# A minibinder against pyridoxine 5'-phosphate synthase, mutation by mutation

Our target was pyridoxine 5'-phosphate synthase from Bdellovibrio bacteriovorus.

Target sequence: MKHKIRLGVNVDHVATLRQVRGGTTAYPNLLDMVKKSVKGGAEQITIHLREDRRHIQLEDLKVLSKHCSVPLNLEMAATSQMVTYAKKYRPDWVCFVPEKRAELTTEGGLDVKKGFKKMFPMVEKLQRIGIEISMFIEPSLEQVEASYEIGADAVEFHTGKWVMLKGARKAAEWKRLCDAAEWAHYLGLNVHAGHGLDYEHSKLINKLPHLQEVNIGHSLVCYALEHGMEESVRKMRKILK

Starting binder: MRRRMRRKLANPPLAIEALERLQALQRRLQARTRASGGGARRQLQKALRRLERLIAQVRRALA

In silico complex, binder last:
Amino acid sequence: MKHKIRLGVNVDHVATLRQVRGGTTAYPNLLDMVKKSVKGGAEQITIHLREDRRHIQLEDLKVLSKHCSVPLNLEMAATSQMVTYAKKYRPDWVCFVPEKRAELTTEGGLDVKKGFKKMFPMVEKLQRIGIEISMFIEPSLEQVEASYEIGADAVEFHTGKWVMLKGARKAAEWKRLCDAAEWAHYLGLNVHAGHGLDYEHSKLINKLPHLQEVNIGHSLVCYALEHGMEESVRKMRKILK
Amino acid sequence: MRRRMRRKLANPPLAIEALERLQALQRRLQARTRASGGGARRQLQKALRRLERLIAQVRRALA
């Protein structure tokens, strides 16, 4: 079935549980949870290979690069080592994300404007071999424009602030998201969203103009502890357009 | 042009603001393009050509 909004399922916290005892166990099995996610309606699998290996390990990227039956989205810091891994394992997407304070805007997204000189050759290298690029940014016109300048295929708007706010401040942040989405689309960027989305907020995120993809992780894994990963993802797929 | 953007461009203060942002972006892209070579330059030139078309759209809406 073709859907308006692509559901990306972030499975990092499956790996968090596996790693919490120092990597001494093989469960929960990441590939099995990926297969259950796909059966439930995941149209993309997202993993973040952190430099500190907090959850996802390099072996996970290797396994999923071979055995994941839907597009694979690799979230990574903008470093030469991570570019080398992306070139080797060829995920379908790379999403550049901040991991260090110097890489952040004050609102917690990647500062593409500040990091432009460092990241531009990385974006070019990965795109040359067919990898699509998204930038994980705050919903500001400046970061959207920097993402256009750097040649990204998409922006992924940080929704965490909106999720946590209440009242008039939440409404104002929603307007900021909408304005940034309109501007990104006008410039020709695909519009993605993620971070902190749960079942209730996903009902609302459907209304974001031009939204083509969401990436959702923590809430799905939490729900899956009681109901299983396939059902957790199926519930989300039914909520999204 | 999307319905919502079309309405913004029909409001002169909003269209002027959009034009100003596109022109600032154009100046930055022109500078980056001049400082680049090879494949990087070609990619930036492609982005610059698209930007020129967007600027023309806004100018037509203001006319």
């Amino acid at each position: 079935m073709k859907h308006k909004i692509r559901l990306g399922v972030n499975v990092d916290h499956v790996a968090t549980l596996r790693q919490v005892r120092g990597g001494t166990t093989a469960y929960p099995n990441l590939l099995d949870m990926v297969k259950k996610s796909v059966k439930g309606g995941a149209e993309q699998i997202t993993i973040h290979l952190r430099e500190d290996r907090r959850h996802i390990q390099l072996e996970d990227l290797k396994v999923l690069s071979k055995h994941c039956s839907v597009p694979l989205n690799l979230e990574m810091a903008a470093t030469s080592q991570m570019v080398t891994y992306a070139k080797k394992y060829r995920p379908d997407w790379v999403c550049f994300v901040p991991e260090k304070r110097a890489e952040l805007t004050t609102e917690g997204g990647l500062d593409v404007k500040k990091g432009f000189k460092k990241m531009f050759p990385m974006v070019e290298k990965l795109q040359r071999i067919g990898i699509e690029i998204s930038m994980f940014i705050e919903p500001s016109l400046e970061q959207v424009e920097a993402s256009y300048e750097i040649g990204a295929d998409a922006v992924e708007f940080h929704t965490g602030k909106w999720v946590m706010l209440k009242g008039a401040r939440k409404a104002a942040e929603w307007k900021r998201l909408c304005d940034a989405a309109e501007w990104a689309h006008y410039l020709g960027l695909n519009v993605h969203a993620g971070h902190g989305l749960d079942y209730e907020h996903s009902k609302l995120i459907n209304k974001l103009p031009h939204l083509q993809e969401v990436n959702i992780g923590h809430s799905l894994v939490c729900y899956a502890l009681e109901h299983g990963m396939e059902e957790s993802v199926r519930k989300m797929r039914k909520i999204l357009k | 042009m999307r319905r919502r953007m079309r309405r913004k461009l029909a409001n002169p203060p909003l269209a002027i603001e959009a034009l100003e942002r596109l022109q600032a972006l154009q100046r930055r892209l022109q500078a980056r393009t001049r400082a680049s070579g090879g494949g990087a330059r070609r990619q930036l030139q492609k982005a610059l050509r698209r930007l020129e078309r967007l600027i023309a759209q806004v100018r037509r809406a203001l006319a």

Every structure and binding effect described here was computed, and nothing was measured.

## Round 1

We began with Leu22→Phe/Leu25→Glu/Ala40→Tyr/Gln57→Val. On binder helix 2, Leu22 lay against the target's Trp183, and Leu25 against its Glu145, Tyr148 and Glu149. On helix 3, Ala40 met target Phe120 and Glu124, while Gln57 grazed target Tyr186.

The variant scored far below the parent, our best design so far, and had no reliable placement. Putting Glu25 between two target glutamates may have caused repulsion, though any of the mutations could have contributed.

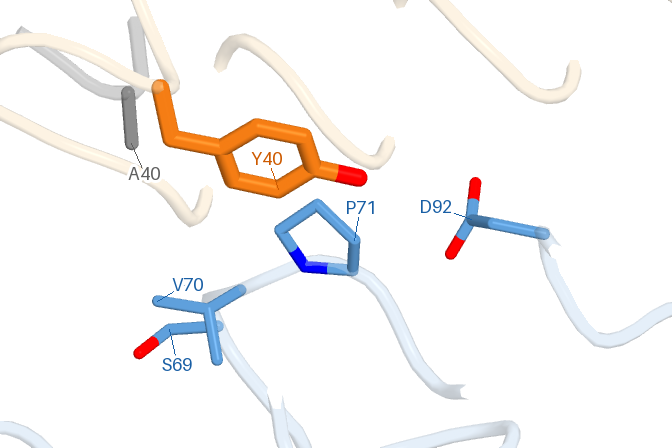
Ala40→Tyr near target Ser69, Val70, Pro71 and Asp92, parent superimposed, with the old side chain gray, the new one orange and target residues blue. Only one of the repeated predictions is pictured each time, with dashes for its possible hydrogen bonds; the discussion ignores those that don't recur across predictions.

## Round 2

Next came Arg2→Thr/Leu22→Thr/Ala40→His/Ala47→Tyr. Arg2, in a binder loop, hydrogen-bonded to target His185. Leu22, Ala40 and Ala47 rested on the target's Trp183, Phe120 and Tyr148, respectively.

The predicted effect was strongly negative. No trustworthy pose emerged, so we can only suspect that small, polar threonine covered the tryptophan poorly.

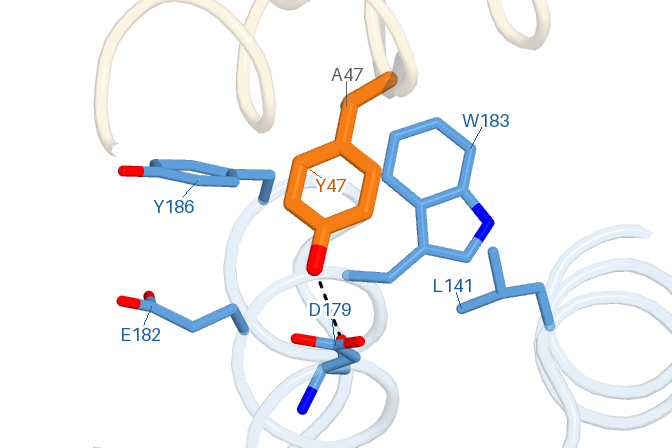
Ala47→Tyr, parent superimposed, with target Glu182, Trp183 and Tyr186.

## Round 3

Now consider Met5→Leu/Leu9→Met/Ala18→Tyr/Arg32→Met. On helix 1, Met5 leaned on target Tyr186, which Leu9 only brushed. On helix 2, Ala18 touched target Trp183, while Arg32 met target Phe116 and formed a salt bridge with Glu149.

This design was expected to be a much weaker binder, and its position was uncertain. Perhaps tyrosine was too large for the space alanine had occupied.

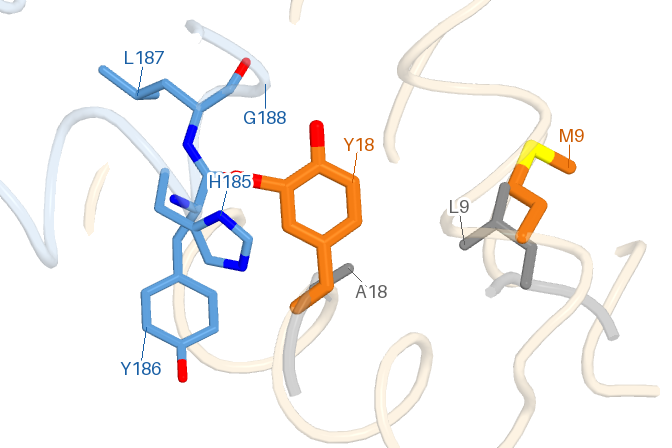
Ala18→Tyr/Leu9→Met, parent superimposed, with target His185, Tyr186 and Leu187.

## Round 4

The mutations here were Ala18→Phe/Leu29→Lys/Ala40→Arg/Gln43→Ile. The alanines had faced target Trp183 and Phe120, Leu29 had covered target Tyr148 and Glu149, and Gln43 had hydrogen-bonded to target Gln127.

The modelled interface deteriorated sharply, leaving no dependable contacts to read. A bulky ring at position 18 was again a suspect, as was losing the nonpolar Leu29.

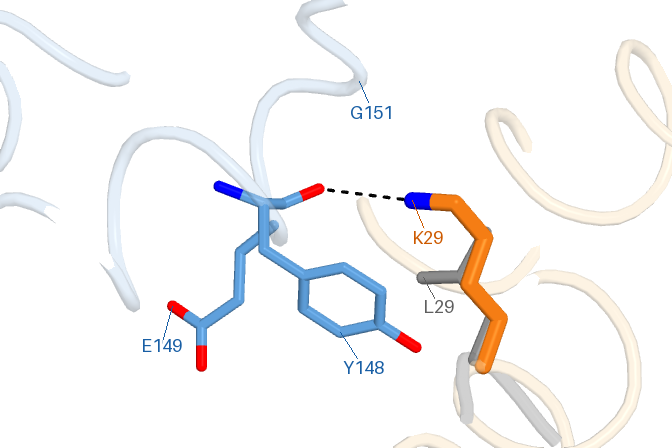
Leu29→Lys, parent superimposed, with target Tyr148, Glu149 and Gly151.

## Round 5

What about Arg28→Asn alone? This helix 2 arginine formed salt bridges with the target's Glu145 and Glu149.

Predicted binding was essentially unchanged, and the starting design remained the parent. Asn28 scarcely reached Glu149, suggesting that those bridges added little, as is common for charge pairs exposed to water.

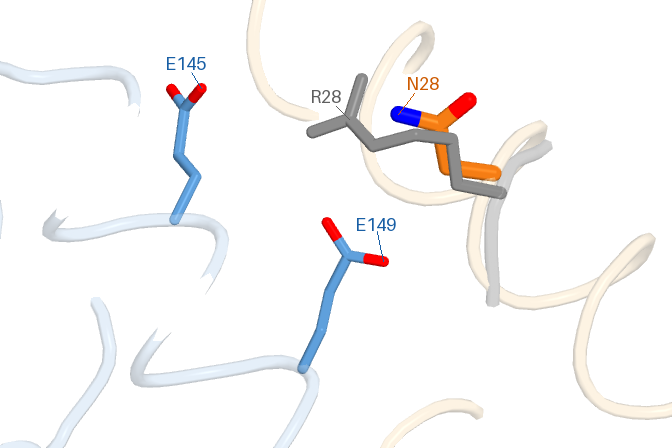
Arg28→Asn beside target Glu145 and Glu149.

## Round 6

This round combined Arg32→Tyr/Ala40→Gly/Leu44→Phe/Arg50→Lys. Arg32 had contacted target Phe116 and Glu149. On helix 3, Ala40 and Leu44 had shared target Phe120, while Arg50 lay along target Tyr148 and bonded to the backbone of Tyr186 and Leu187.

The variant scored about level with the parent and was set aside. Phe44 reached both target phenylalanines, but Tyr32 lacked the salt bridge, Gly40 left Phe120, and Lys50 held only the Leu187 bond. Gains and losses may have cancelled.

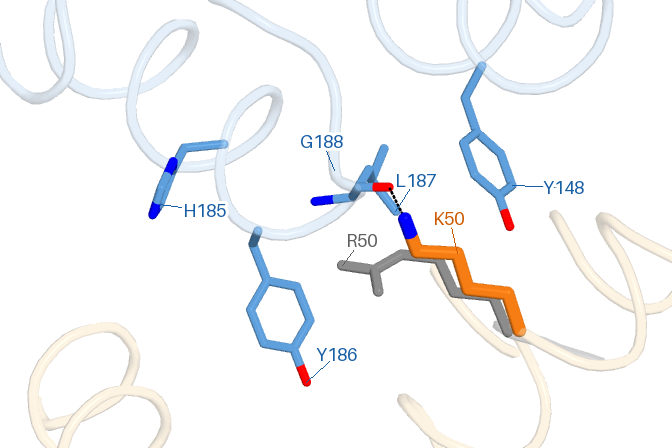
Arg50→Lys with target Tyr148, Tyr186 and Leu187.

## Round 7

Leu44→Phe/Leu51→Val changed two helix 3 leucines. The first sat against target Phe120, and the second just skimmed target Tyr148.

The modelled interface improved greatly, and this became the parent. Phe44 spanned target Phe116 and Phe120, Val51 settled against Tyr148, and the binder's Leu25 and Arg50 gained packing against target Leu187. Better nonpolar fit was the likely reason. Remember, though, that Phe44 had also appeared in the neutral round 6, so the credit belongs to the pair.

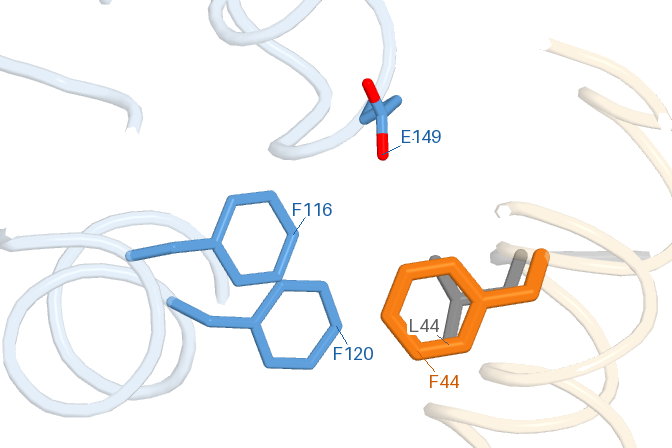
Leu44→Phe with target Phe116, Phe120 and Glu149.

## Round 8

Then came Ala18→Val/Leu25→Met/Ala47→Arg/Arg50→Lys. Ala18 touched target Trp183, and Leu25 sat among target Glu145, Tyr148, Glu149 and Leu187. Ala47 and Arg50 both met Tyr148, with Arg50 also bonding to the target backbone.

The predicted effect was slightly positive, and all four were carried forward. Val18 and Met25 kept their predecessors' partners, while Lys50 lost the bond to target Tyr186. Arg47 added hydrogen bonds to the backbone of target Glu149 and Ile150, a plausible source of the gain, though it was never tested alone.

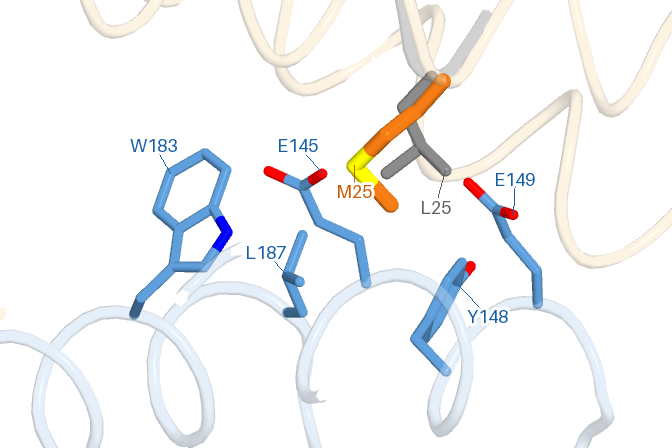
Leu25→Met among target Glu145, Tyr148, Glu149 and Leu187.

## Round 9

Take Arg4→Ala/Ala40→Gly/Gln57→Glu/Ala63→Gln. Arg4, on helix 1, rested against target Glu182 and Pro209. Ala40 touched target Phe120, Gln57 hydrogen-bonded to target Tyr186, and the terminal Ala63 had no consistent partner.

Expected binding hardly moved, so the parent stayed. Glu57 preserved the hydrogen bond and Gln63 remained free. Ala4 and Gly40 made only glancing contact, suggesting that their predecessors' packing contributed little.

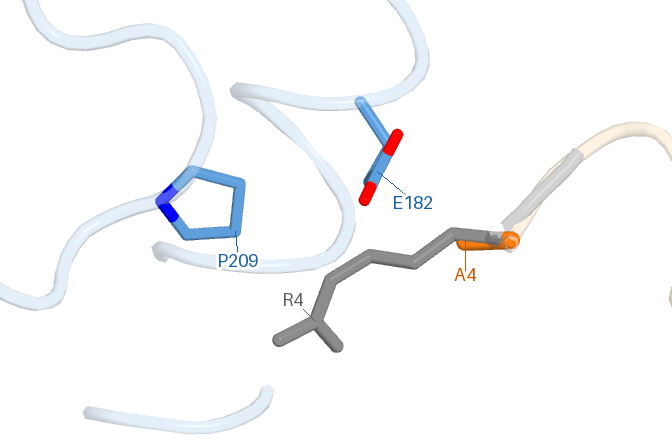
Arg4→Ala with target Glu182 and Pro209.

## Round 10

Arg4→His/Arg28→Lys replaced the arginine lying against target Glu182 and Pro209, and the one bridging target Glu145 and Glu149.

The predicted effect was neutral, and neither was kept. His4 still touched Glu182, Lys28 paired only with Glu149, and binder Arg32 regained its bridge to Glu149. Neighbouring positive charges may have covered for one another.

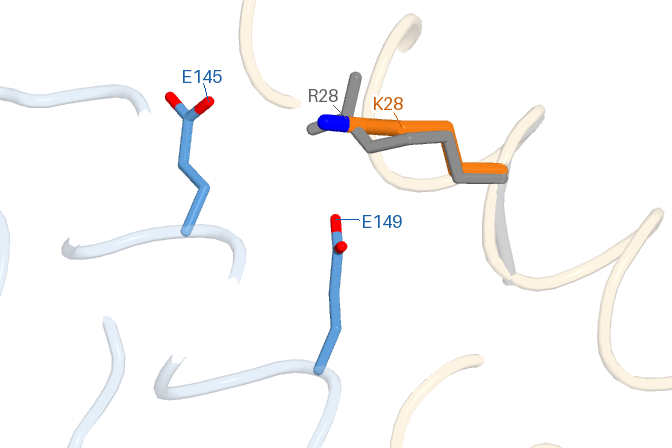
Arg28→Lys beside target Glu145 and Glu149.

## Round 11

Gly39→Tyr/Ala40→Tyr put two rings on helix 3, where Gly39 had grazed target Glu124 and Ala40 had met target Phe120.

This design scored alongside the parent, which stayed in place. Tyr39 lay against target Glu124 and Arg128, and Tyr40 against target Phe120, Pro121 and Glu124. The contacts did not explain why this extra packing brought nothing.

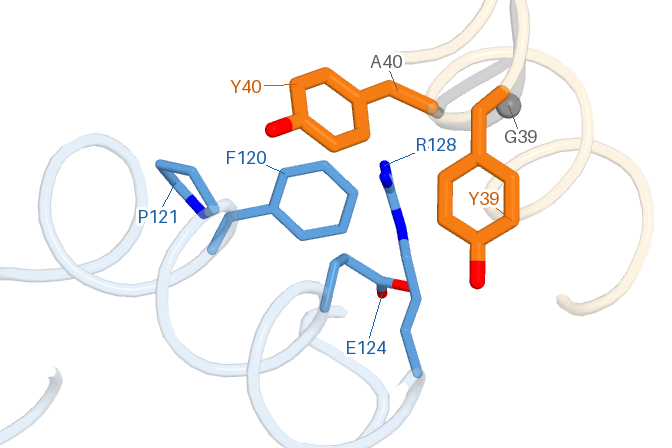
Gly39→Tyr/Ala40→Tyr with target Phe120, Pro121, Glu124 and Arg128.

## Round 12

And Gly39→Tyr by itself, replacing that faint contact with target Glu124?

Predicted binding again held steady, and the mutation was dropped. The ring reached target Glu124 and Arg128 as before. Perhaps such flexible, charged side chains offered little nonpolar surface to bury.

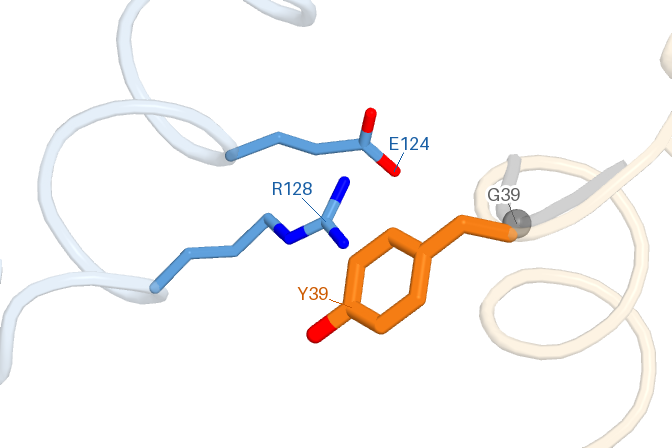
Gly39→Tyr with target Glu124 and Arg128.

## Round 13

Back on helix 2, we had Arg21→Asp/Met25→Lys. Arg21 lay across target Leu141 and Trp183 and paired with Glu145. Met25 nestled among target Glu145, Tyr148, Glu149 and Leu187.

The variant was predicted to bind far more weakly and could not be placed with confidence. Aspartate probably brought a like charge toward Glu145, while lysine put a charge into a packing site. Either could have been responsible.

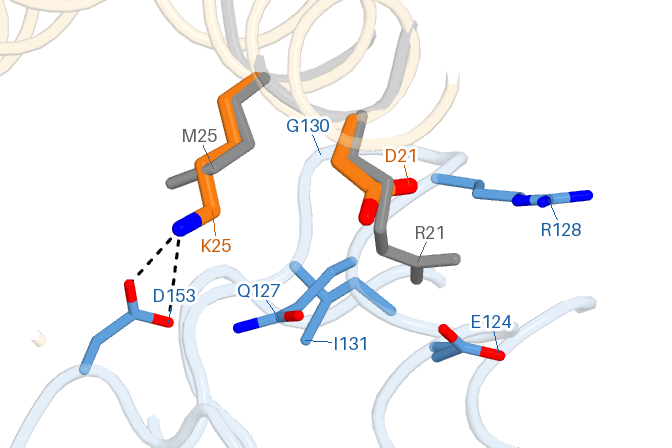
Arg21→Asp/Met25→Lys, parent superimposed, with target Glu124, Gln127, Arg128 and Asp153.

## Round 14

Phe44→Trp/Arg47→Phe altered helix 3. Phe44 had spanned target Phe116 and Phe120, while Arg47 ran along target Tyr148 to Gly151, bonding to the backbone.

The modelled interface deteriorated, and the parent was retained. Trp44 kept both aromatic partners and bonded to the backbone of target Glu149, but Phe47 lacked arginine's side-chain hydrogen bonds, and binder Val51 came away from Tyr148. The rings may have disturbed how the helix sat.

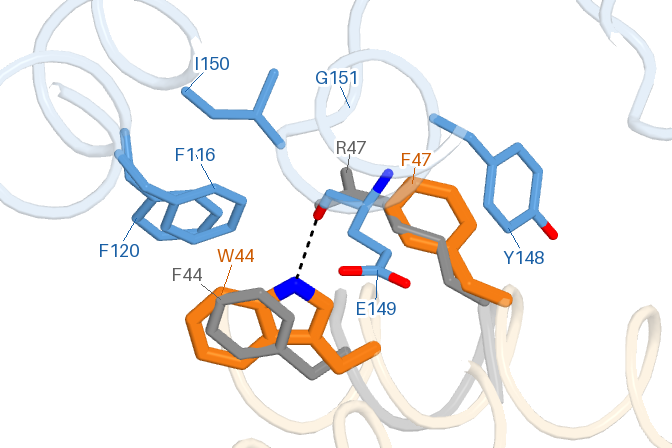
Phe44→Trp/Arg47→Phe with target Phe116, Phe120, Tyr148 and Glu149.

## Round 15

Arg32→Tyr/Arg47→Leu replaced that same Arg47, along with the arginine resting on target Phe116.

The result was expected to bind about as well as the parent and was not adopted. Tyr32 stayed on Phe116, and Leu47 covered target Tyr148 and Glu149. Leucine also lacked arginine's side-chain bonds, so their loss alone probably did not explain round 14.

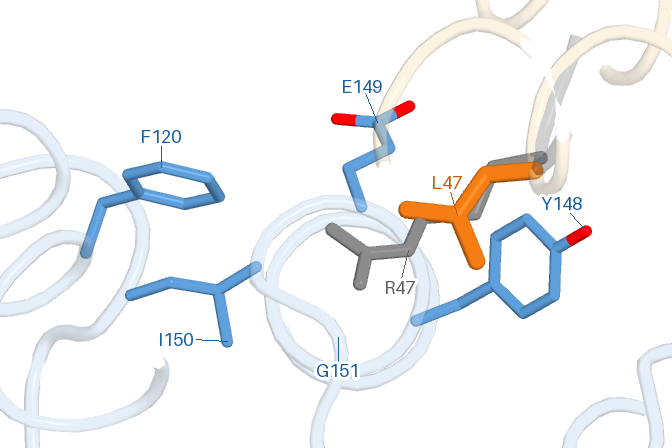
Arg47→Leu with target Tyr148, Glu149, Ile150 and Gly151.

## Round 16

Arg2→Ser shortened a loop residue that only brushed target His210.

This variant was predicted to bind more tightly and became the parent. Ser2 hydrogen-bonded to target Glu182, while the binder's Leu54 and Gln57 gained packing against target Leu187 and Tyr186, respectively. A short hydroxyl side chain may have suited this spot better than a long, loosely engaged arginine.

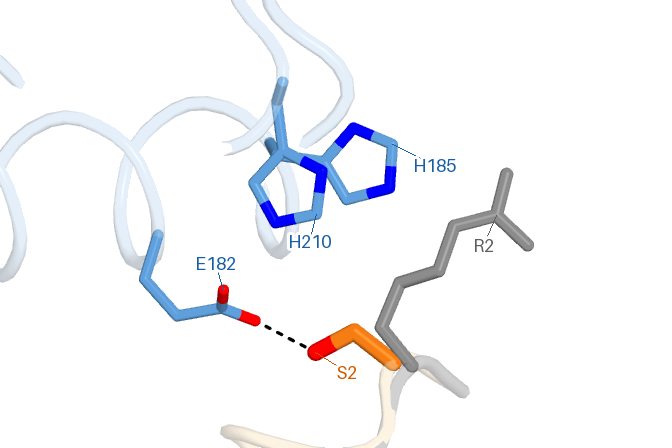
Arg2→Ser with target Glu182, His185 and His210.

## What the predictions favored

The best design came from round 16 and scored far above the start, carrying Arg2→Ser/Ala18→Val/Leu25→Met/Leu44→Phe/Ala47→Arg/Arg50→Lys/Leu51→Val.

Its sequence: MSRRMRRKLANPPLAIEVLERLQAMQRRLQARTRASGGGARRQFQKRLRKVERLIAQVRRALA

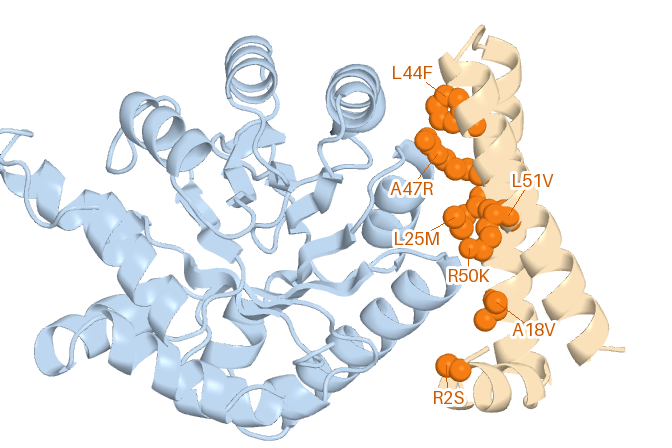
The final complex, with the target pale blue, the binder pale orange and side chains differing from the start as orange spheres.

So what did this target want? The predictions favored well-fitted packing against its aromatic residues. The largest gain paired binder Phe44, against target Phe116 and Phe120, with binder Val51, against target Tyr148. On helix 2, Val18, Arg21 and Leu22 covered target Trp183, and leucine or methionine suited position 25. Further along helix 3, Leu54 covered target Tyr186 and Leu187.

Among the binder's polar residues, serine at position 2 helped on its own, and Arg21 complemented target Glu145. Arg47 reached the target backbone but appeared replaceable by leucine. The Arg28 salt bridges seemed dispensable, and tyrosines at 39 and 40 added nothing.

The changes to avoid were less certain, because each came with other mutations. The predictions disfavored designs with a ring at binder position 18, aspartate at 21, phenylalanine or threonine at 22, either charge at 25, or tryptophan at 44 together with phenylalanine at 47.